# Tuning an antibody against a response regulator domain

The target is a response regulatory domain-containing protein from Myxococcia. The binding site spans two helical stretches and the loops and strand beside them.

Target sequence: MLNCVLAVDDDLDILMAFKDVLELEGHRVLLARGGREALELLGQGERPDVILLDLMMPDGNGWEFRDRQLADASLASIPVVVISGQGVSAREVIALGVDDYLKKPVDVERLLGAVSRFASAREEDVPHA

Starting antibody Fv: VH: QITLKESGPTLVKPTQTLTLTCSFSGFSMNTMGTAIGWIRQPPGKALEWLALINFKGQTAHTTSLKTRLTISKDTSKNQVVLTMTNMDPVDTATYYCARLKMTYSPRKTLDSIWGQGTTVTVSS VL: ELVLTQPPSVSAAPGQKVTISCSGSSSKLEDLDVSWYQQLPGTAPKLLIYDNSNRPSGIPDRFSGSKSGTSATLGITGLQTGDEADYYCGTWDLSVNEGVFGGGTELTVL

Here is the predicted structure of the unmutated complex.
Amino acid sequence: MLNCVLAVDDDLDILMAFKDVLELEGHRVLLARGGREALELLGQGERPDVILLDLMMPDGNGWEFRDRQLADASLASIPVVVISGQGVSAREVIALGVDDYLKKPVDVERLLGAVSRFASAREEDVPHA
Amino acid sequence: QITLKESGPTLVKPTQTLTLTCSFSGFSMNTMGTAIGWIRQPPGKALEWLALINFKGQTAHTTSLKTRLTISKDTSKNQVVLTMTNMDPVDTATYYCARLKMTYSPRKTLDSIWGQGTTVTVSS
Amino acid sequence: ELVLTQPPSVSAAPGQKVTISCSGSSSKLEDLDVSWYQQLPGTAPKLLIYDNSNRPSGIPDRFSGSKSGTSATLGITGLQTGDEADYYCGTWDLSVNEGVFGGGTELTVL
Repeated sequence: MLNCVLAVDDDLDILMAFKDVLELEGHRVLLARGGREALELLGQGERPDVILLDLMMPDGNGWEFRDRQLADASLASIPVVVISGQGVSAREVIALGVDDYLKKPVDVERLLGAVSRFASAREEDVPHA
Repeated sequence: QITLKESGPTLVKPTQTLTLTCSFSGFSMNTMGTAIGWIRQPPGKALEWLALINFKGQTAHTTSLKTRLTISKDTSKNQVVLTMTNMDPVDTATYYCARLKMTYSPRKTLDSIWGQGTTVTVSS
Repeated sequence: ELVLTQPPSVSAAPGQKVTISCSGSSSKLEDLDVSWYQQLPGTAPKLLIYDNSNRPSGIPDRFSGSKSGTSATLGITGLQTGDEADYYCGTWDLSVNEGVFGGGTELTVL
């Protein structure tokens, strides 16, 4: 399954690592270094199949981005996978209503698994799994 | 001012279905970081978590009662409804609804506000 | 299934300190956050501590929390007769997506 992925993280090394891994698997990857940049891409008409969102960014935290995303009916349904360097509180997962979460440092297999669940198009008849 | 109030029957017969309503004011159920849960407490016993619904409508239920519980929200009425089927005398308890609210800016905080509870007796 | 175990009761004199323990039945608790609730007689529970050690607004600093491994602790200093209550620890078990409470601890101030 091939997706368009928007990765949002203030750490460029992490963004480039995500881009490298996901593009090797054939995904299209958009990068944003903050919530403002992510909103600008979405405002230009980009519609990713899934957003990888770092919650703890210095200037605009991931919660602020999530709040703005949810307030916009055209963006609210885009799935979000949260990326966190701290342990993610179980209540945070419920309260944020996110679709999945990954702890830093992100395991490649888990990253690919999380992304593959959000298929936007049928590429070909692929075997199960 | 944030308030939650439980309402419903105070006496239910065995096998009947219990419907409890949590009516709330002072906040929107659709705001990110918001969830409402139900907790019960049998007389003289510990708290038991039952179910939760969040701002997106995602739900969770305690495994032991999952087939008996349904939770839903009606945001136009500021209500969350719990339905529990096949009531039994062991289900006699005070039932609470509670709001969980997280905020993340400027810093993470969590708040939990409970209703006063409603006592439900299950008896012939 | 995760079980949280608390002592059934604790007691101490006014002005003293008590601690209330909360032990998890499995290593799952190491990765989960613990909350503490106070239930005064005849009232609904009130949140005292969240995320192991944080106090919500309005909770005095004589209430404290900590967690190490599979055990969490609520500390109360400067005990007052108004602190007589039941105290519950709680967490959210993410592996089965449900809330869990401990059995509760009755605090008596003698």

Antibody residues carry a VH or VL label and are numbered sequentially along each chain, not by an antibody numbering scheme. Every structure and binding effect here comes from computation rather than experiment.

Each step in this ranked series of variants is compared with the reference, the best design up to that point. Changes carry forward only when a variant becomes the reference.

## Step 1: VH F55L

Q: What does VH F55L do in CDR-H2?

A: Predicted binding is weaker. The phenylalanine rests against target L70, A95, L96 and G97, a largely nonpolar patch. Leucine may cover it less well than a broad ring, though the variant cannot be placed reliably on the target.

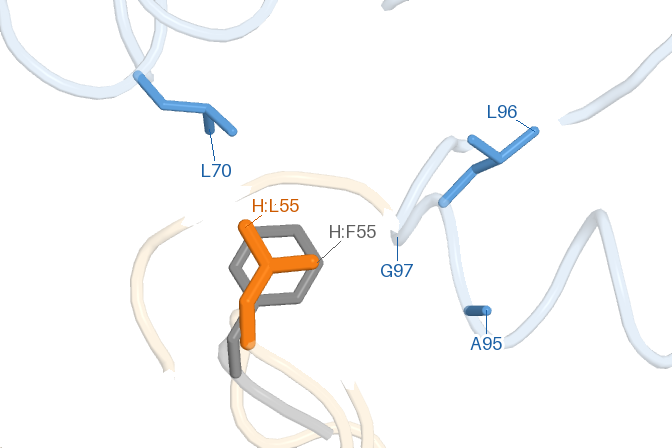
VH F55L beside target L70, A95, L96 and G97, with the old side chain gray, the new one orange and the target blue. The close-ups each come from a single predicted structure, whose polar contacts are dashed; some don't hold up in repeat predictions, and the text doesn't count them.

## Step 2: VH A35V/VL S95D

Q: How does VH A35V/VL S95D, in CDR-H1 and CDR-L3, fare?

A: Computed binding goes up, and both changes enter the reference. The alanine only grazes target I94, while the larger valine sits against target A95. VL position 95 makes no lasting contact in either form. Better filling by valine is plausible, but neither change is tested alone.

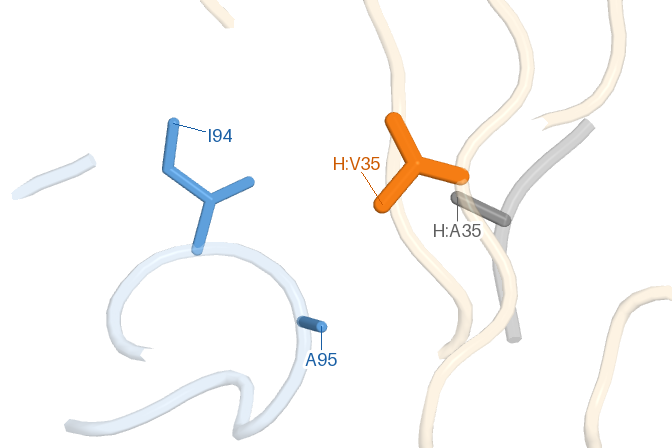
VH A35V with target I94 and A95.

## Step 3: VH N54D/M102L

Q: What follows from VH N54D/M102L, in CDR-H2 and CDR-H3?

A: A large predicted loss. In the reference, VH N54 hydrogen-bonds to the backbone of target I94, and VH M102 lies against target W63, R91, E92 and A95. Aspartate lacks asparagine's side-chain donor, and leucine is branched where methionine is flexible. Either could matter, and the variant's structure is too uncertain to say.

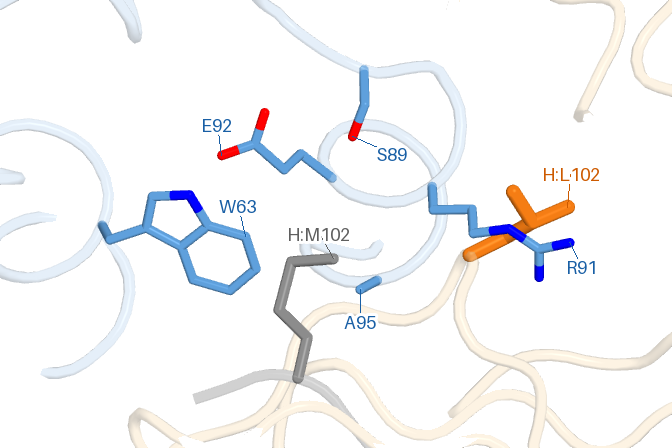
VH M102L laid onto the reference pose, near target W63, R91, E92 and A95.

## Step 4: VL D31S

Q: What happens with VL D31S in CDR-L1?

A: Computed binding goes down sharply. The aspartate only brushes target Q86 and K103, and the variant has no dependable placement, so contacts do not explain a loss this large. Longer-range attraction to target K103 is one possibility.

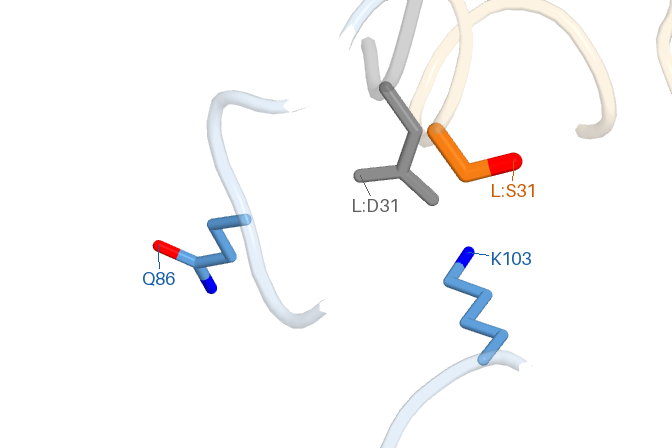
VL D31S with target Q86 and K103.

## Step 5: VH F55M

Q: How does CDR-H2 respond to VH F55M?

A: Predicted binding is much weaker. The reference ring covers target L70, L96 and G97, while the methionine variant yields no trustworthy complex. Together with leucine's result, this suggests that the patch needs a flat aromatic shape as well as hydrophobicity.

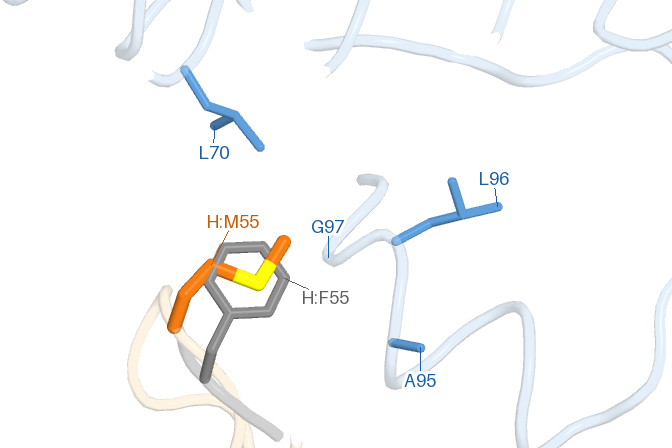
VH F55M beside target L70, A95, L96 and G97.

## Step 6: VL W92F

Q: What is the effect of VL W92F in CDR-L3?

A: A predicted gain, making this the new reference. Both rings contact target A90 and I94, and elsewhere VH K56 loses its hydrogen bond to the backbone of target G97. The smaller ring may fit more comfortably, but the contacts show no clear cause.

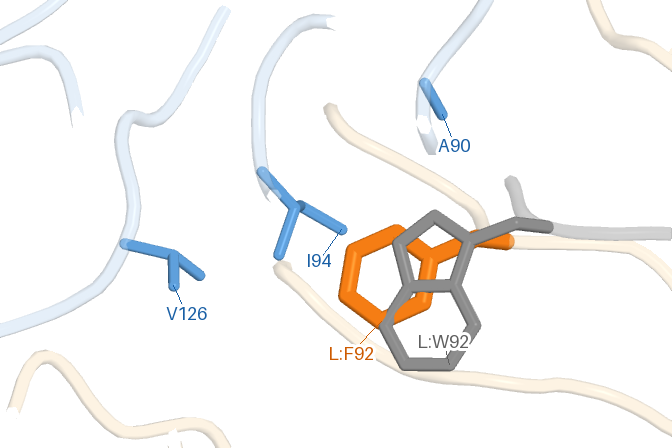
VL W92F with target A90 and I94.

## Step 7: VH K108I

Q: Where does VH K108I, in CDR-H3, leave the design?

A: Computed binding is about level, so the reference stays. Lysine's salt bridge to target E92 gives way to isoleucine packing against target W63 and E92. Meanwhile VH M102 picks up target A95, and target R91 trades a hydrogen bond with VL Y37 for a salt bridge with VL D51. These shifts may cancel out.

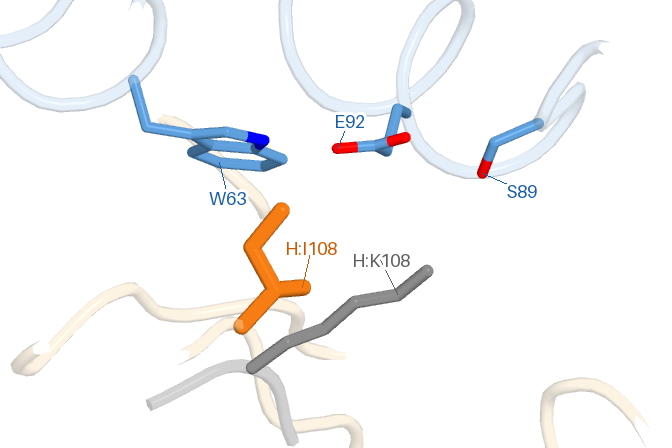
VH K108I near target W63, S89 and E92.

## Step 8: VH N54Y/Y104H

Q: What comes of VH N54Y/Y104H, in CDR-H2 and CDR-H3?

A: The predicted loss is large. A bulky ring replaces the asparagine that bonds to the backbone of target I94, and a smaller, more polar ring replaces the tyrosine lying on target G60 and W63. Either could disturb the fit, but there is no reliable structure to consult.

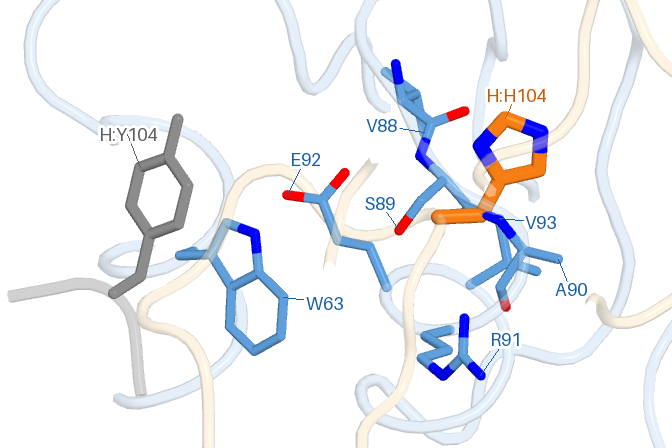
VH Y104H superimposed on the reference pose, with target W63 and V88 through V93.

## Step 9: VH K56R/VL N97L

Q: How does VH K56R/VL N97L, in CDR-H2 and CDR-L3, compare?

A: Predicted binding is essentially unchanged, and neither change is kept. Arginine adds a salt bridge to target D99 and a hydrogen bond to the backbone of target G97, but like lysine it sits near the positive target R66. The leucine merely skims target I94. Extra polar contacts need not help, perhaps because they displace favorable interactions with water.

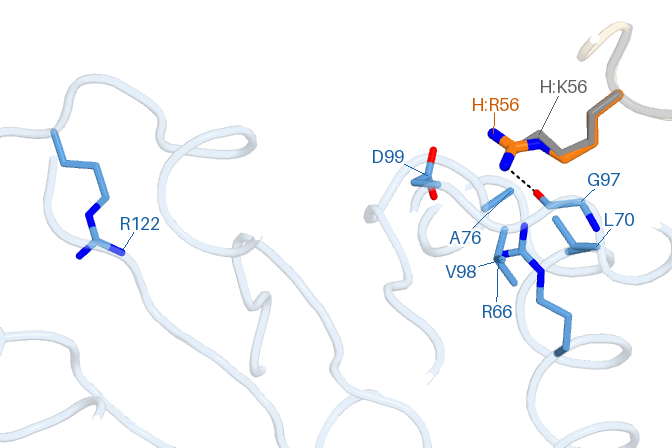
VH K56R among target R66, G97, V98 and D99.

## Step 10: VL N97F

Q: What does VL N97F do in CDR-L3?

A: Computed binding goes down steeply. The asparagine has no persistent target contact, whereas phenylalanine reaches target I94. VH K56 regains its bond to target G97, but VL L94 loses touch with target V93. Since leucine appeared tolerable in step 9, the larger ring may be crowding its loop.

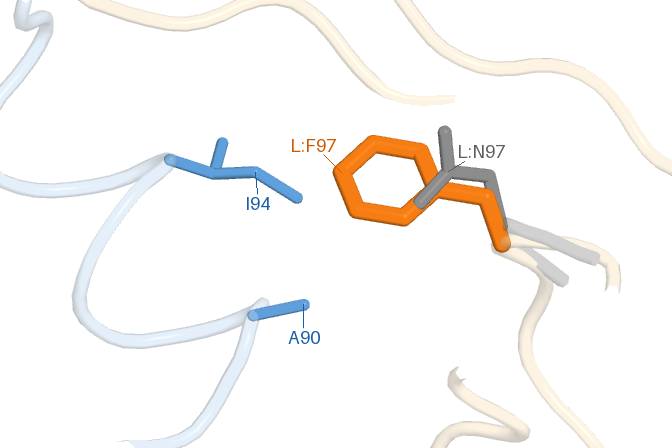
VL N97F near target A90 and I94, with the old binder laid onto the new pose.

## Step 11: VH N54F

Q: How does VH N54F fare in CDR-H2?

A: Predicted binding is far weaker, and no convincing complex emerges. Phenylalanine cannot make asparagine's hydrogen bond to the backbone of target I94, and it needs more room. This single change suggests that the position suits a compact, neutral, polar residue, consistent with steps 3 and 8.

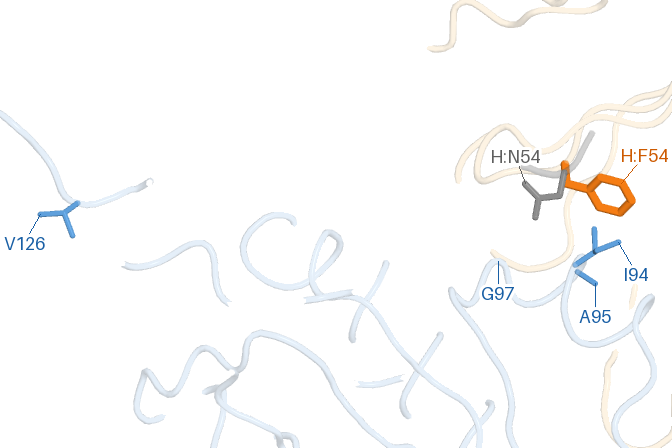
VH N54F beside target I94, A95 and G97.

## Step 12: VH M32V

Q: What happens when CDR-H1 carries VH M32V?

A: There is a large predicted loss. Methionine stretches across target W63, R66, D67, L70 and L96, while valine reaches only W63. The short, branched side chain probably leaves this helix face uncovered, and a restored bond between VH K56 and target G97 does not compensate.

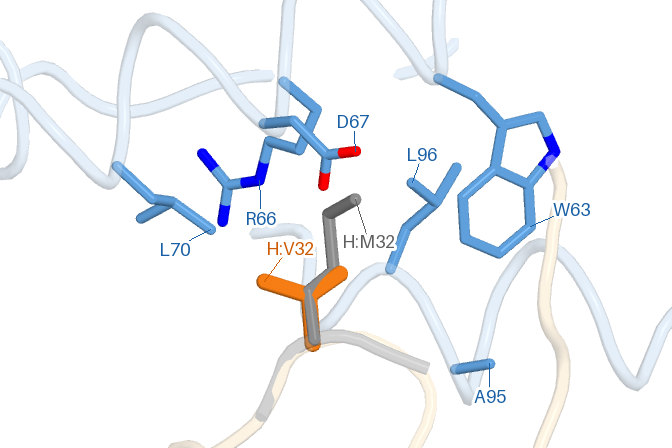
VH M32V with target W63, R66, D67, L70 and L96.

## Step 13: VH N54F/M102Q

Q: What is the result of VH N54F/M102Q, in CDR-H2 and CDR-H3?

A: Computed binding goes far down, and the complex is uncertain. The side chain that bonds to target I94 is gone, and a polar amide replaces the methionine against target W63, R91 and E92. VH N54F alone already gives a large predicted loss, so glutamine's share is unknown.

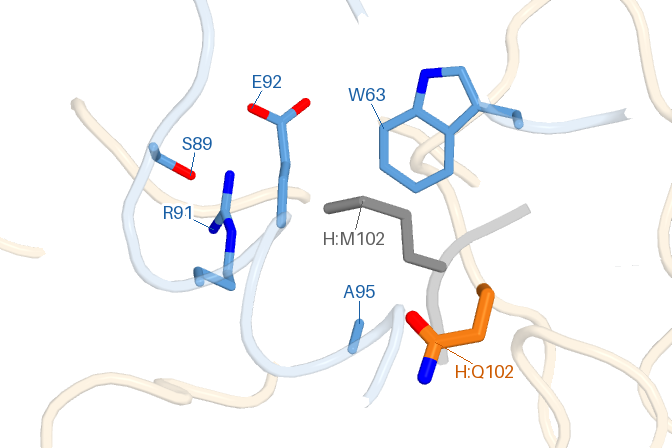
VH M102Q near target W63, R91 and E92.

## Step 14: VH M102K

Q: How does CDR-H3 respond to VH M102K?

A: Predicted binding is much weaker. Methionine fits among target W63, R91 and E92 without adding charge. Lysine would probably bring a partly buried positive charge close to target R91, though the variant's placement is too doubtful to confirm this.

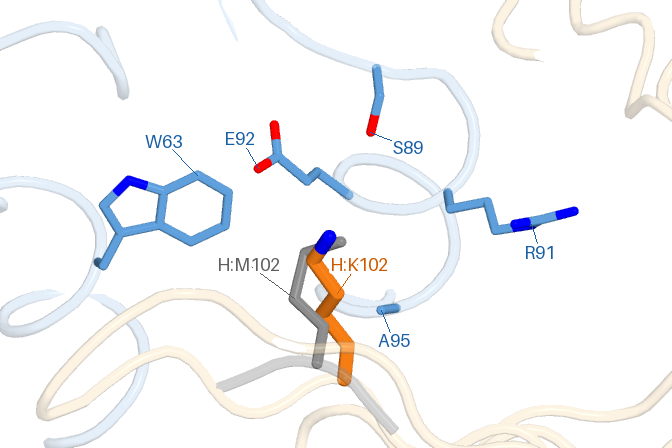
VH M102K beside target W63, R91 and E92.

## Step 15: VH L100D

Q: What does VH L100D do in CDR-H3?

A: It brings a large predicted gain and becomes the reference. Leucine simply leans on target R91, whereas aspartate forms a salt bridge with it. Pairing that enclosed positive charge likely explains the gain, which comes even though VH V35 loses contact with target A95.

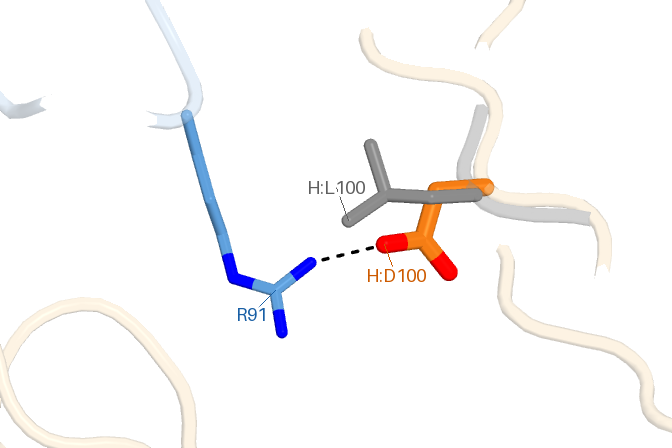
VH L100D with target R91.

## Step 16: VH K108E/VL L94I

Q: What follows from VH K108E/VL L94I, in CDR-H3 and CDR-L3?

A: Computed binding goes down. Glutamate turns a salt bridge with target E92 into a meeting of like charges. Isoleucine keeps leucine's contacts with target A90, V93 and Y101 but misses target I94. Elsewhere, VH Y104 shifts from target G60 to a hydrogen bond with target N61, and VL D51 loses its bond to target S89. Repulsion and poorer packing may both contribute.

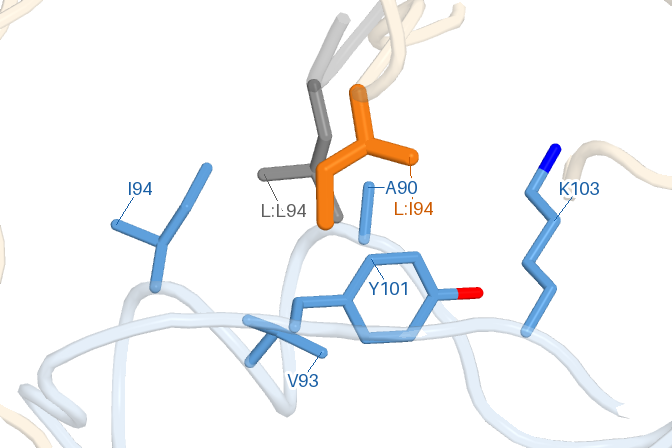
VL L94I among target A90, V93, I94 and Y101.

## Step 17: VL D31Q/D51T

Q: How does VL D31Q/D51T, in CDR-L1 and CDR-L2, compare?

A: Predicted binding is weaker. Glutamine settles against target Q86, while threonine gives up the hydrogen bond to target S89, which VL D33 takes over. VH M32 gains contact with target L96, and VL L94 loses target I94. Removing two negative charges may weaken attraction to target R91 and K103, but the changes cannot be separated.

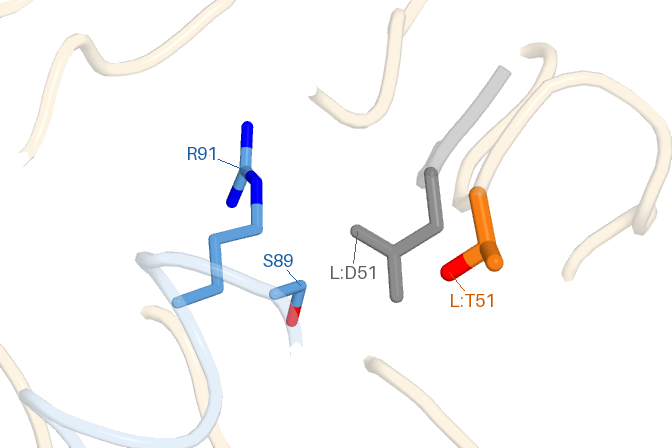
VL D51T near target S89 and R91.

## The best design

The step 15 variant ranks highest, with far stronger predicted binding than the start and a confidently modelled interface. It carries VH A35V/L100D and VL W92F/S95D.

Final sequence: VH: QITLKESGPTLVKPTQTLTLTCSFSGFSMNTMGTVIGWIRQPPGKALEWLALINFKGQTAHTTSLKTRLTISKDTSKNQVVLTMTNMDPVDTATYYCARDKMTYSPRKTLDSIWGQGTTVTVSS VL: ELVLTQPPSVSAAPGQKVTISCSGSSSKLEDLDVSWYQQLPGTAPKLLIYDNSNRPSGIPDRFSGSKSGTSATLGITGLQTGDEADYYCGTFDLDVNEGVFGGGTELTVL

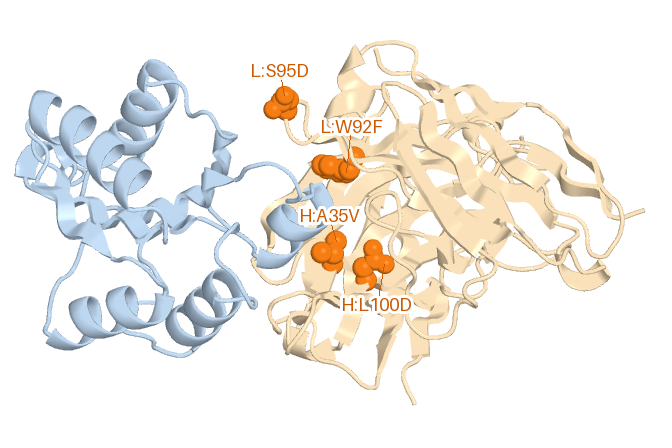
The final complex, with the target pale blue, the antibody pale orange and side chains that differ from the start as orange spheres.

## What this target wants

The predictions favor an acidic partner for target R91, supplied by VH D100 alongside hydrogen bonds from VL S35 and Y37. Next to it, they favor neutral, flexible methionine at VH 102.

Around target A90, V93 and I94, the preferred design offers nonpolar side chains: VL F92, VL L94, VH V35 and VH L52. The target backbone at I94 and A95 takes hydrogen bonds from VH N54 and the backbone of VH G33. The patch at target L70, L96 and G97 favors phenylalanine at VH 55, and the helix from target W63 to L70 favors methionine's reach at VH 32.

The predictions argue against shortening VH M32, making VH 55 aliphatic, placing a positive charge at VH 102, or putting large rings at VH 54 or VL 97. They favor keeping VL D31 despite its faint contacts. Less certainly, since the evidence comes from paired changes, they favor keeping VL D51 and avoiding an acid at VH 108, beside target E92.